Substitutions in a nanobody designed against a Bacteroidota response regulator

The starting design is a nanobody (VHH) modelled against a response regulator from Bacteroidota. All structures and binding effects described here are inferred by computation, not measured.

Target sequence: MYKIQIKNVLLAEDDEEDVLLFETVLSELNQEVKVDVASDGNELMKILNQVATLPEMIFLDLNMPHKNGFECLREIKSNEKWNSIKIVILSTSSQPQQIETAYKGGADLYLAKPVSYTHFKNMMEKCLSLNWEDLKQTVF

Starting design: QLQLVESGGGLVQAGGSLRLSCTASGSAFIMGWFRQGPGKEREFVARINWYRDNTYYADSVKGRFTISRDNAKNTLYLQMNSLKSEDTAVYYCAALPLNALDETVWGKGTRVTVSS

Residues are numbered sequentially along each chain, without an antibody numbering scheme. The binder's third loop lies along a target strand: Ala100 pairs its backbone with target Tyr110, and Asn99 hydrogen-bonds to the backbone of target Ala112. On either side, binder Leu98 and Leu101 rest on helices. Binder Phe29 and Tyr51 meet target Tyr103, while several other binder side chains gather around Phe140 at the target's tail. This design is the first running best.

1. What is the likely effect of changing binder Asn99 to Phe? Likely a large loss in binding. Asn99 lies against target Ala112 and hydrogen-bonds to its backbone, whereas the variant cannot be placed reliably on the target. A bulky ring with no hydrogen-bonding group probably suits this strand edge poorly.

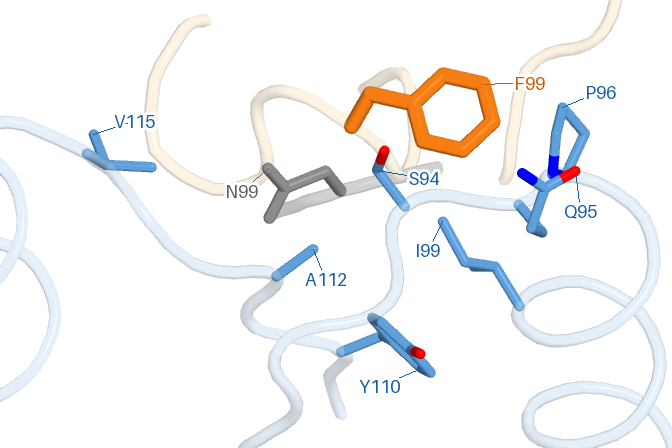
Binder Asn99 to Phe is laid onto the earlier pose near target Tyr110 and Ala112, with the old side chain gray, the new one orange and target residues blue. These views use one predicted model apiece and draw its polar contacts as dashes; the text counts only contacts that most of the models share.

2. How should a variant with binder Arg47 to Asp and Thr104 to Tyr rank against the running best? Below it in predicted binding. Arg47 forms a salt bridge with target Glu133, and both original residues touch target Phe140. The variant has no dependable modelled position. Reversing the charge could repel Glu133, but neither substitution can be blamed alone.

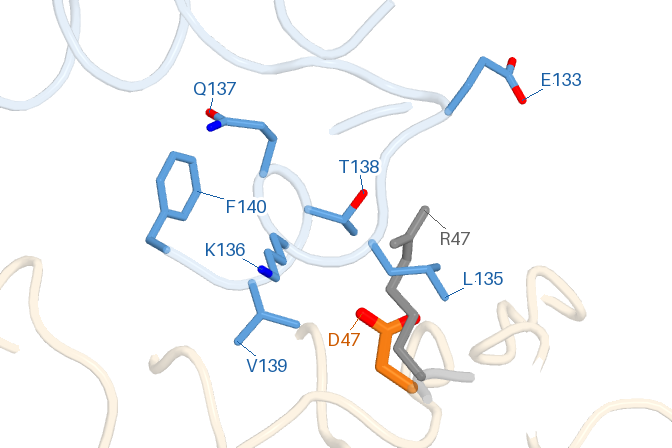
Binder Arg47 to Asp is shown with target Glu133, Lys136 and Phe140.

3. How does binder Phe29 to His look for binding? Promising: predicted binding improves. Phe29 lies against target Tyr103 and Asp108, while histidine keeps Tyr103 and touches target Leu109 in place of Asp108. A smaller, polar ring may be more comfortable beside that acidic residue. His29 joins the running best.

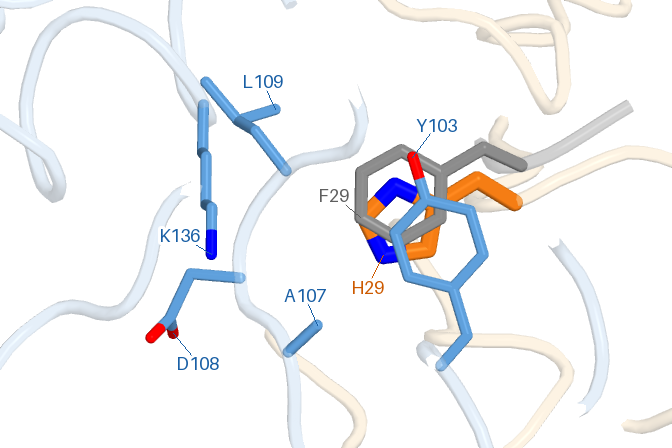
Binder Phe29 to His is shown with target Tyr103, Asp108 and Leu109.

4. If binder Asn99 to Asp were adopted, would it be worth keeping? No, predicted binding declines sharply in this design. Asparagine hydrogen-bonds to the backbone of target Ala112, but with aspartate no convincing complex emerges. The two are similar in size, so the added charge may be hard to accommodate in the loop as it stands.

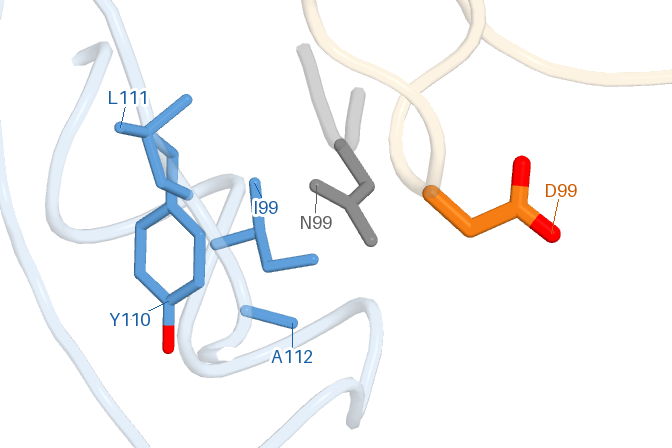
Binder Asn99 to Asp is laid onto the earlier pose near target Tyr110 and Ala112.

5. Is the pairing of binder Ala100 to Phe with Leu101 to Asn harmful or helpful to the complex? Helpful, by prediction. Phe100 keeps alanine's backbone bond to target Tyr110 and its contact with target Leu109, and also reaches target Lys126 and Cys127. Position 101 trades packing against target Leu111, Pro114 and Met123 for a hydrogen bond to the backbone of target Ala112. The ring plausibly fills space between strand and helix while the amide secures the strand, though their shares are not separated here. Both are carried forward.

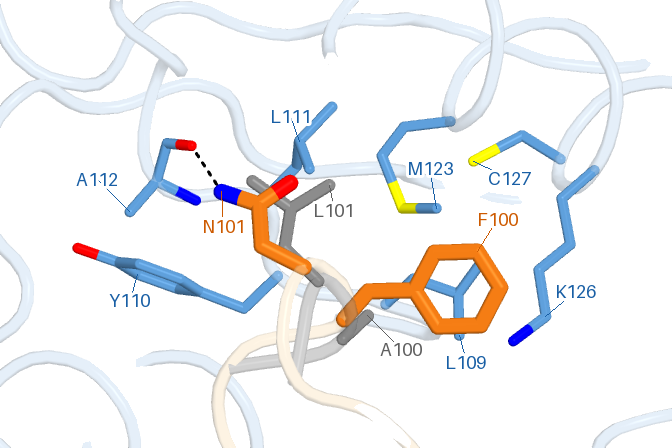
Binder Ala100 to Phe and Leu101 to Asn are shown with target Leu109, Ala112, Lys126 and Cys127.

6. Suppose binder Arg47 to Tyr and Asn99 to Asp were both present. Would this be a poorer binder? Yes, it is predicted to be far poorer. Position 47 moves from target Phe140 to Leu135, and position 99 loses its hold on target Ala112. Binder Leu98 also slips off target Pro96 and Glu100. New contacts with target His119 and Val139 apparently fail to compensate, and the loss cannot be assigned to one substitution.

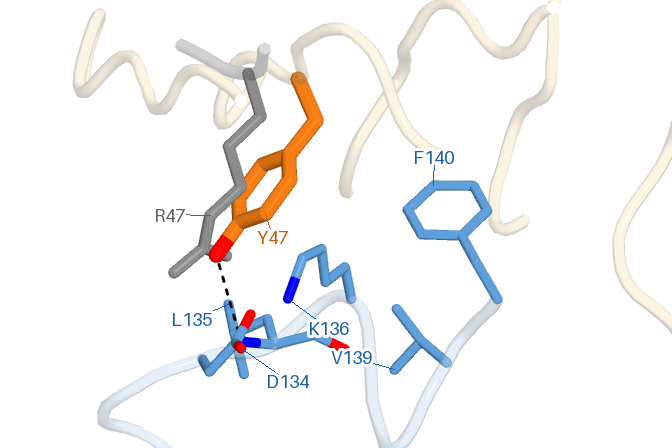
Binder Arg47 to Tyr is shown with target Leu135 and Phe140.

7. What is the likely effect of binder Asn101 to Trp? Likely a loss in binding. Tryptophan rests against target His119 and Met123 but gives up asparagine's hydrogen bond to the backbone of target Ala112. This suggests that a polar link to the strand is worth more here than added bulk against the helix. Asn101 stays.

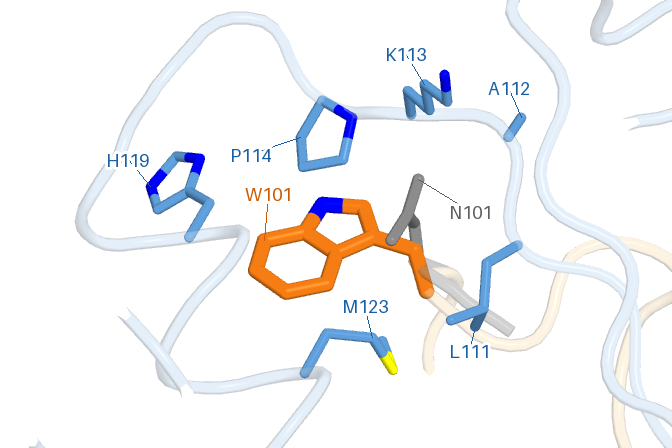
Binder Asn101 to Trp is shown with target Ala112, His119 and Met123.

8. Where should the variant with binder Phe100 to Leu rank against the running best? Far below it in predicted binding. Leucine preserves the backbone bond to target Tyr110 and touches target Leu109 and Leu111, but no longer reaches target Lys126 and Cys127. Being hydrophobic seems insufficient: the side chain probably has to span the gap to the helix, as phenylalanine does.

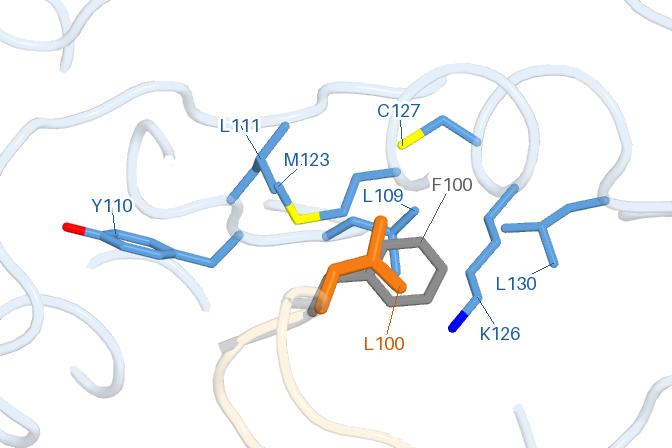
Binder Phe100 to Leu is shown with target Leu109, Leu111, Lys126 and Cys127.

9. How does binder Asn49 to Arg look for binding? Promising, with a computed improvement. Asn49 has no lasting contact with the target, whereas the longer arginine forms a salt bridge with target Asp108. That attraction appears to outweigh the nearby positive charge of target Lys86. Elsewhere, binder Arg52 gains a hydrogen bond to the backbone of target Lys104, and binder His29 loses one to target Tyr103. Arg49 enters the running best.

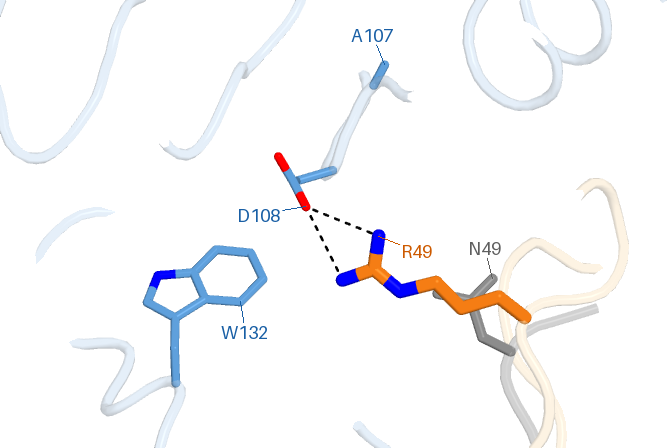
Binder Asn49 to Arg is shown with target Ala107, Asp108 and Trp132.

10. If binder Asn101 to Met were adopted, would it be worth keeping? No, binding is expected to decline. Methionine retains contact with target Met123 and adds target Lys126, but the hydrogen bond to the backbone of target Ala112 disappears, as does the one from binder Asn99. As with tryptophan, packing against the helix seems a poor exchange for bonding to the strand.

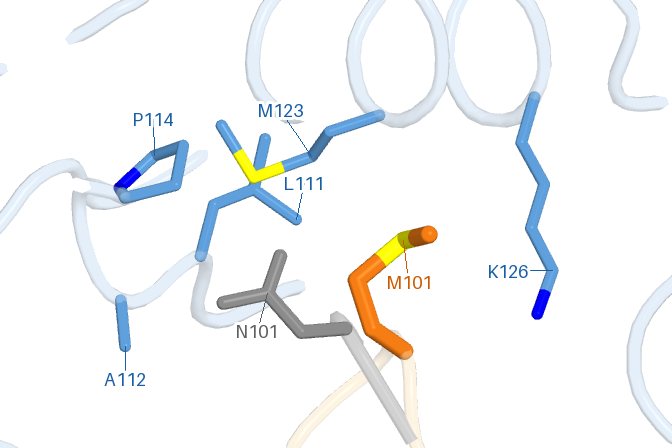
Binder Asn101 to Met is shown with target Ala112, Met123 and Lys126.

11. Is combining binder His29 to Phe with Phe100 to Ala harmful or helpful? Very harmful, according to the prediction. In the running best, His29 hydrogen-bonds to the backbone of target Asp108, and Phe100 nestles among target Leu109, Leu111, Lys126, Cys127 and Leu130. The variant finds no reliable placement. Both the polar bond and most of that packing are presumably lost, but this pair does not show which matters more.

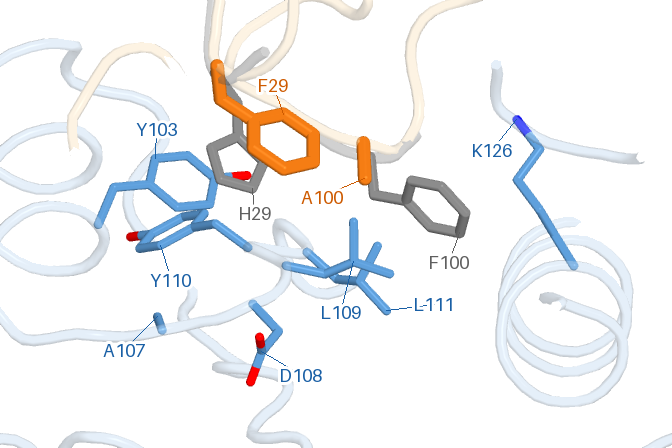
Binder His29 to Phe and Phe100 to Ala are shown with target Tyr103, Asp108, Leu109 and Lys126.

12. Suppose binder His29 to Phe were present alone. Would the design bind more poorly? Yes, much more poorly in the prediction. His29 touches target Tyr103 and bonds to the backbone of target Asp108, while the variant yields no trustworthy arrangement. Phenylalanine lacks the ring nitrogens for such a bond, which may explain the direction of the change. Its size is less easily explained, since the starting design accommodates Phe29.

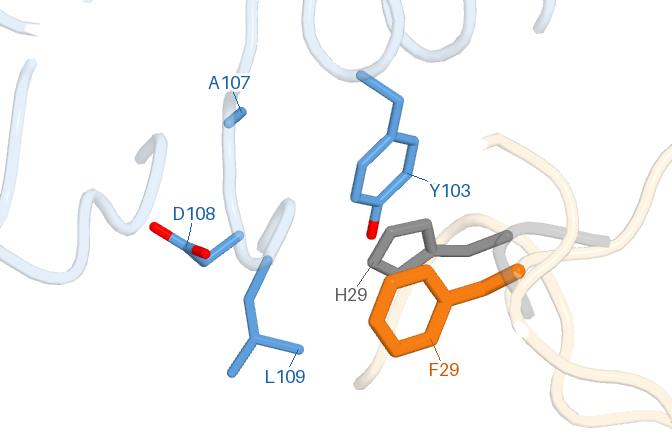
Binder His29 to Phe is shown with target Tyr103, Asp108 and Leu109.

13. What is the likely effect of binder Tyr51 to Leu? Likely a large loss in binding. Both side chains lie against target Glu100, Tyr103 and Lys104, but leucine cannot make tyrosine's hydrogen bond to Glu100. A branched side chain may also cover this helix face less well than a flat ring. Ring and hydroxyl leave together, so this variant alone cannot distinguish their roles.

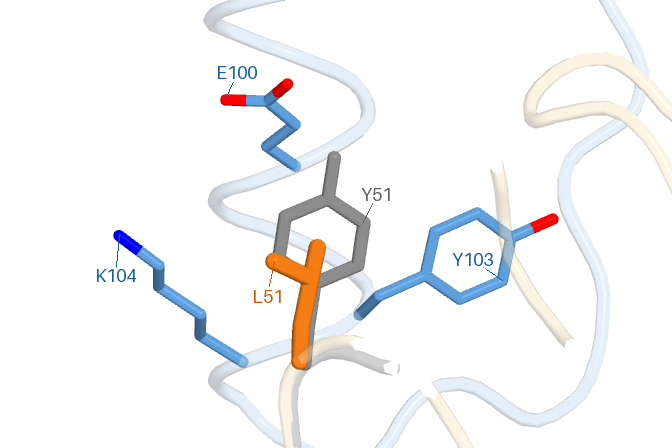
Binder Tyr51 to Leu is shown with target Glu100, Tyr103 and Lys104.

14. How should a variant with binder His29 to Phe and Arg49 to Tyr rank against the running best? Far below it in computed binding. Phe29 touches target Tyr103, Asp108 and Leu109 without histidine's hydrogen bond, and Tyr49 only grazes target Leu135 instead of forming a salt bridge. Binder Arg52 shifts its hydrogen bonding from the backbone of target Lys104 to that of Gly106 and Ala107. Losing both polar links to target Asp108 is a plausible cause, although the tyrosine's own cost is unknown.

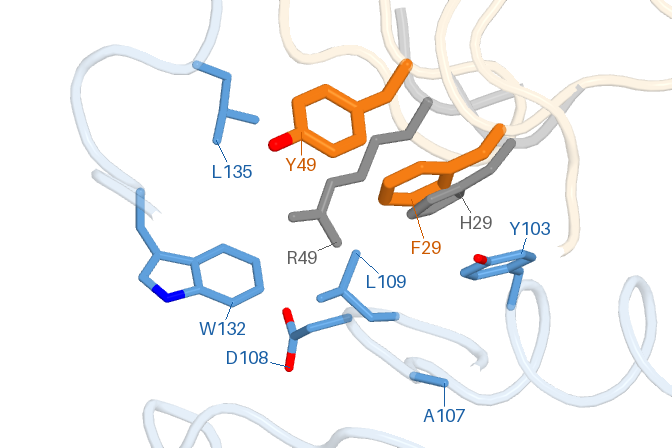
Binder His29 to Phe and Arg49 to Tyr are shown with target Tyr103, Asp108 and Leu135.

15. How does binder Leu98 to Trp look for binding? Poor; predicted binding deteriorates greatly. Leucine fits against target Pro96, Ile99, Glu100 and Tyr103. Tryptophan keeps only the packing and backbone hydrogen bond with Tyr103. Binder Tyr51 and Arg52 also lose packing against target Glu100 and Gly106, respectively. The larger ring probably cannot settle into leucine's place and disturbs its neighbors.

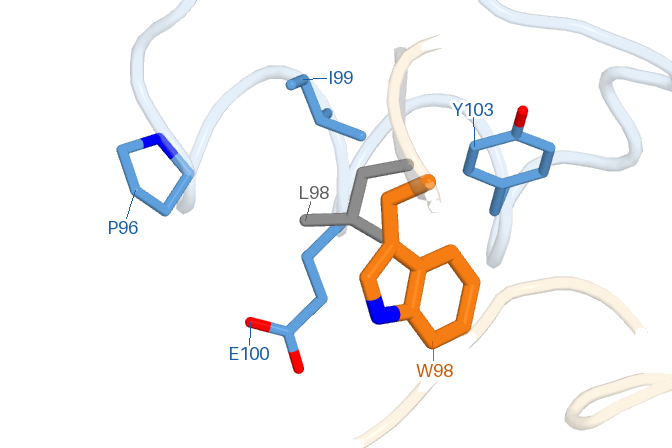
Binder Leu98 to Trp is shown with target Pro96, Ile99, Glu100 and Tyr103.

16. If binder Asn99 to Asp were adopted in the present running best, would it be worth keeping? Yes, predicted binding improves. Aspartate maintains the hydrogen bond to the backbone of target Ala112 and adds packing there. Binder Asn101 gains contact with target Leu111 and a hydrogen bond to target His119, while binder Phe100 leaves Leu111. Unlike variant 4, this design has Arg49, Phe100 and Asn101, and unlike variant 6, it has arginine at both 47 and 49. These surroundings may seat the loop so that it accommodates the charge. Asp99 is carried forward.

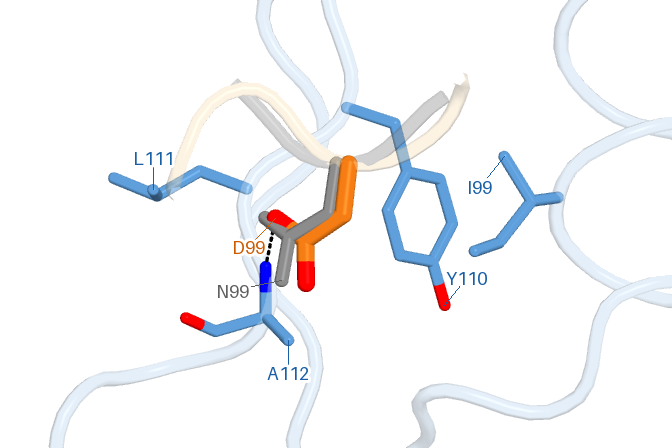
Binder Asn99 to Asp is shown with target Tyr110, Leu111 and Ala112.

17. Is binder Arg47 to Leu harmful or helpful to the complex? Harmful, as modelled. Arg47 now lies along target Lys136 and hydrogen-bonds to its backbone, whereas leucine touches target Leu135 instead. Binder Leu96 gains contact with target Val139, and binder Arg52 loses packing against target Lys104. The target's tail seems better served by a long hydrogen-bond donor, and Arg47 stays.

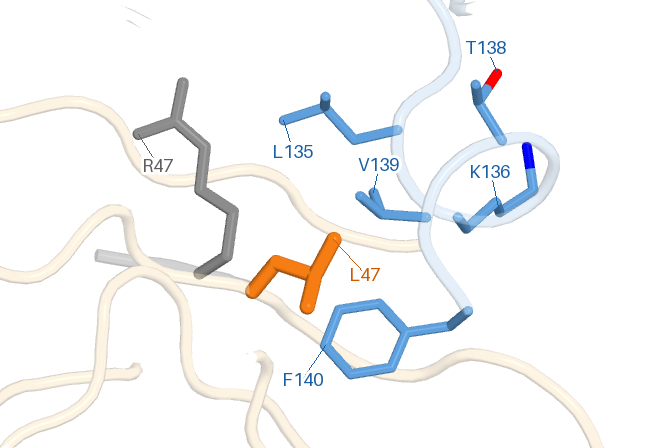
Binder Arg47 to Leu is shown with target Leu135, Lys136 and Val139.

18. Suppose binder Tyr51 to Phe were present. Would this become a poorer binder? No, it is predicted to be about as good as before. Phenylalanine loses the hydrogen bond to target Glu100 but still covers target Glu100, Tyr103 and Lys104. Set beside the leucine in variant 13, this implies that the ring matters much more than the hydroxyl. The running best keeps Tyr51.

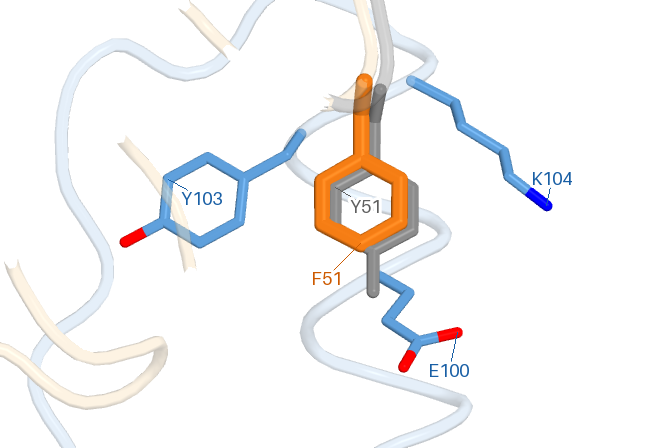
Binder Tyr51 to Phe is shown with target Glu100, Tyr103 and Lys104.

The best design overall is variant 16, which carries Phe29 to His, Asn49 to Arg, Asn99 to Asp, Ala100 to Phe and Leu101 to Asn. Its predicted binding is far better than that of the starting design, and its interface is modelled with confidence.

Final design: QLQLVESGGGLVQAGGSLRLSCTASGSAHIMGWFRQGPGKEREFVARIRWYRDNTYYADSVKGRFTISRDNAKNTLYLQMNSLKSEDTAVYYCAALPLDFNDETVWGKGTRVTVSS

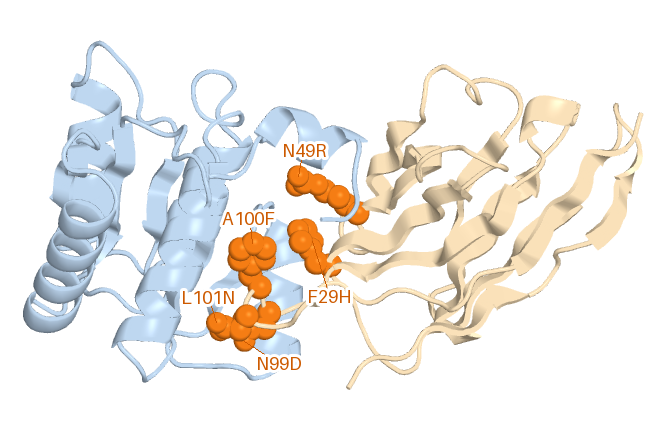
The whole final complex is shown with the target pale blue, the binder pale orange and the side chains that differ from the start as orange spheres.

Against this target, the predictions favor a binder loop that pairs with the strand at target Tyr110 and packs against the helices on either side. That means leucine at binder position 98, where tryptophan appears too large, and phenylalanine at 100, where leucine appears too short. Binder positions 99 and 101 do best with small polar side chains that hydrogen-bond to the backbone of target Ala112. Asparagine is preferred at 101, while aspartate at 99 helps only in the design carrying the other four retained substitutions.

Around that loop, the predictions favor binder His29 and Arg49 as polar partners for target Asp108, an aromatic ring at binder position 51 against the helix bearing target Tyr103, and binder Arg47 toward the target's tail. They argue against bulky nonpolar side chains at binder positions 99 and 101, phenylalanine at 29, and leucine at 47 or 51. They also favor reassessing a substitution once the rest of the interface has changed.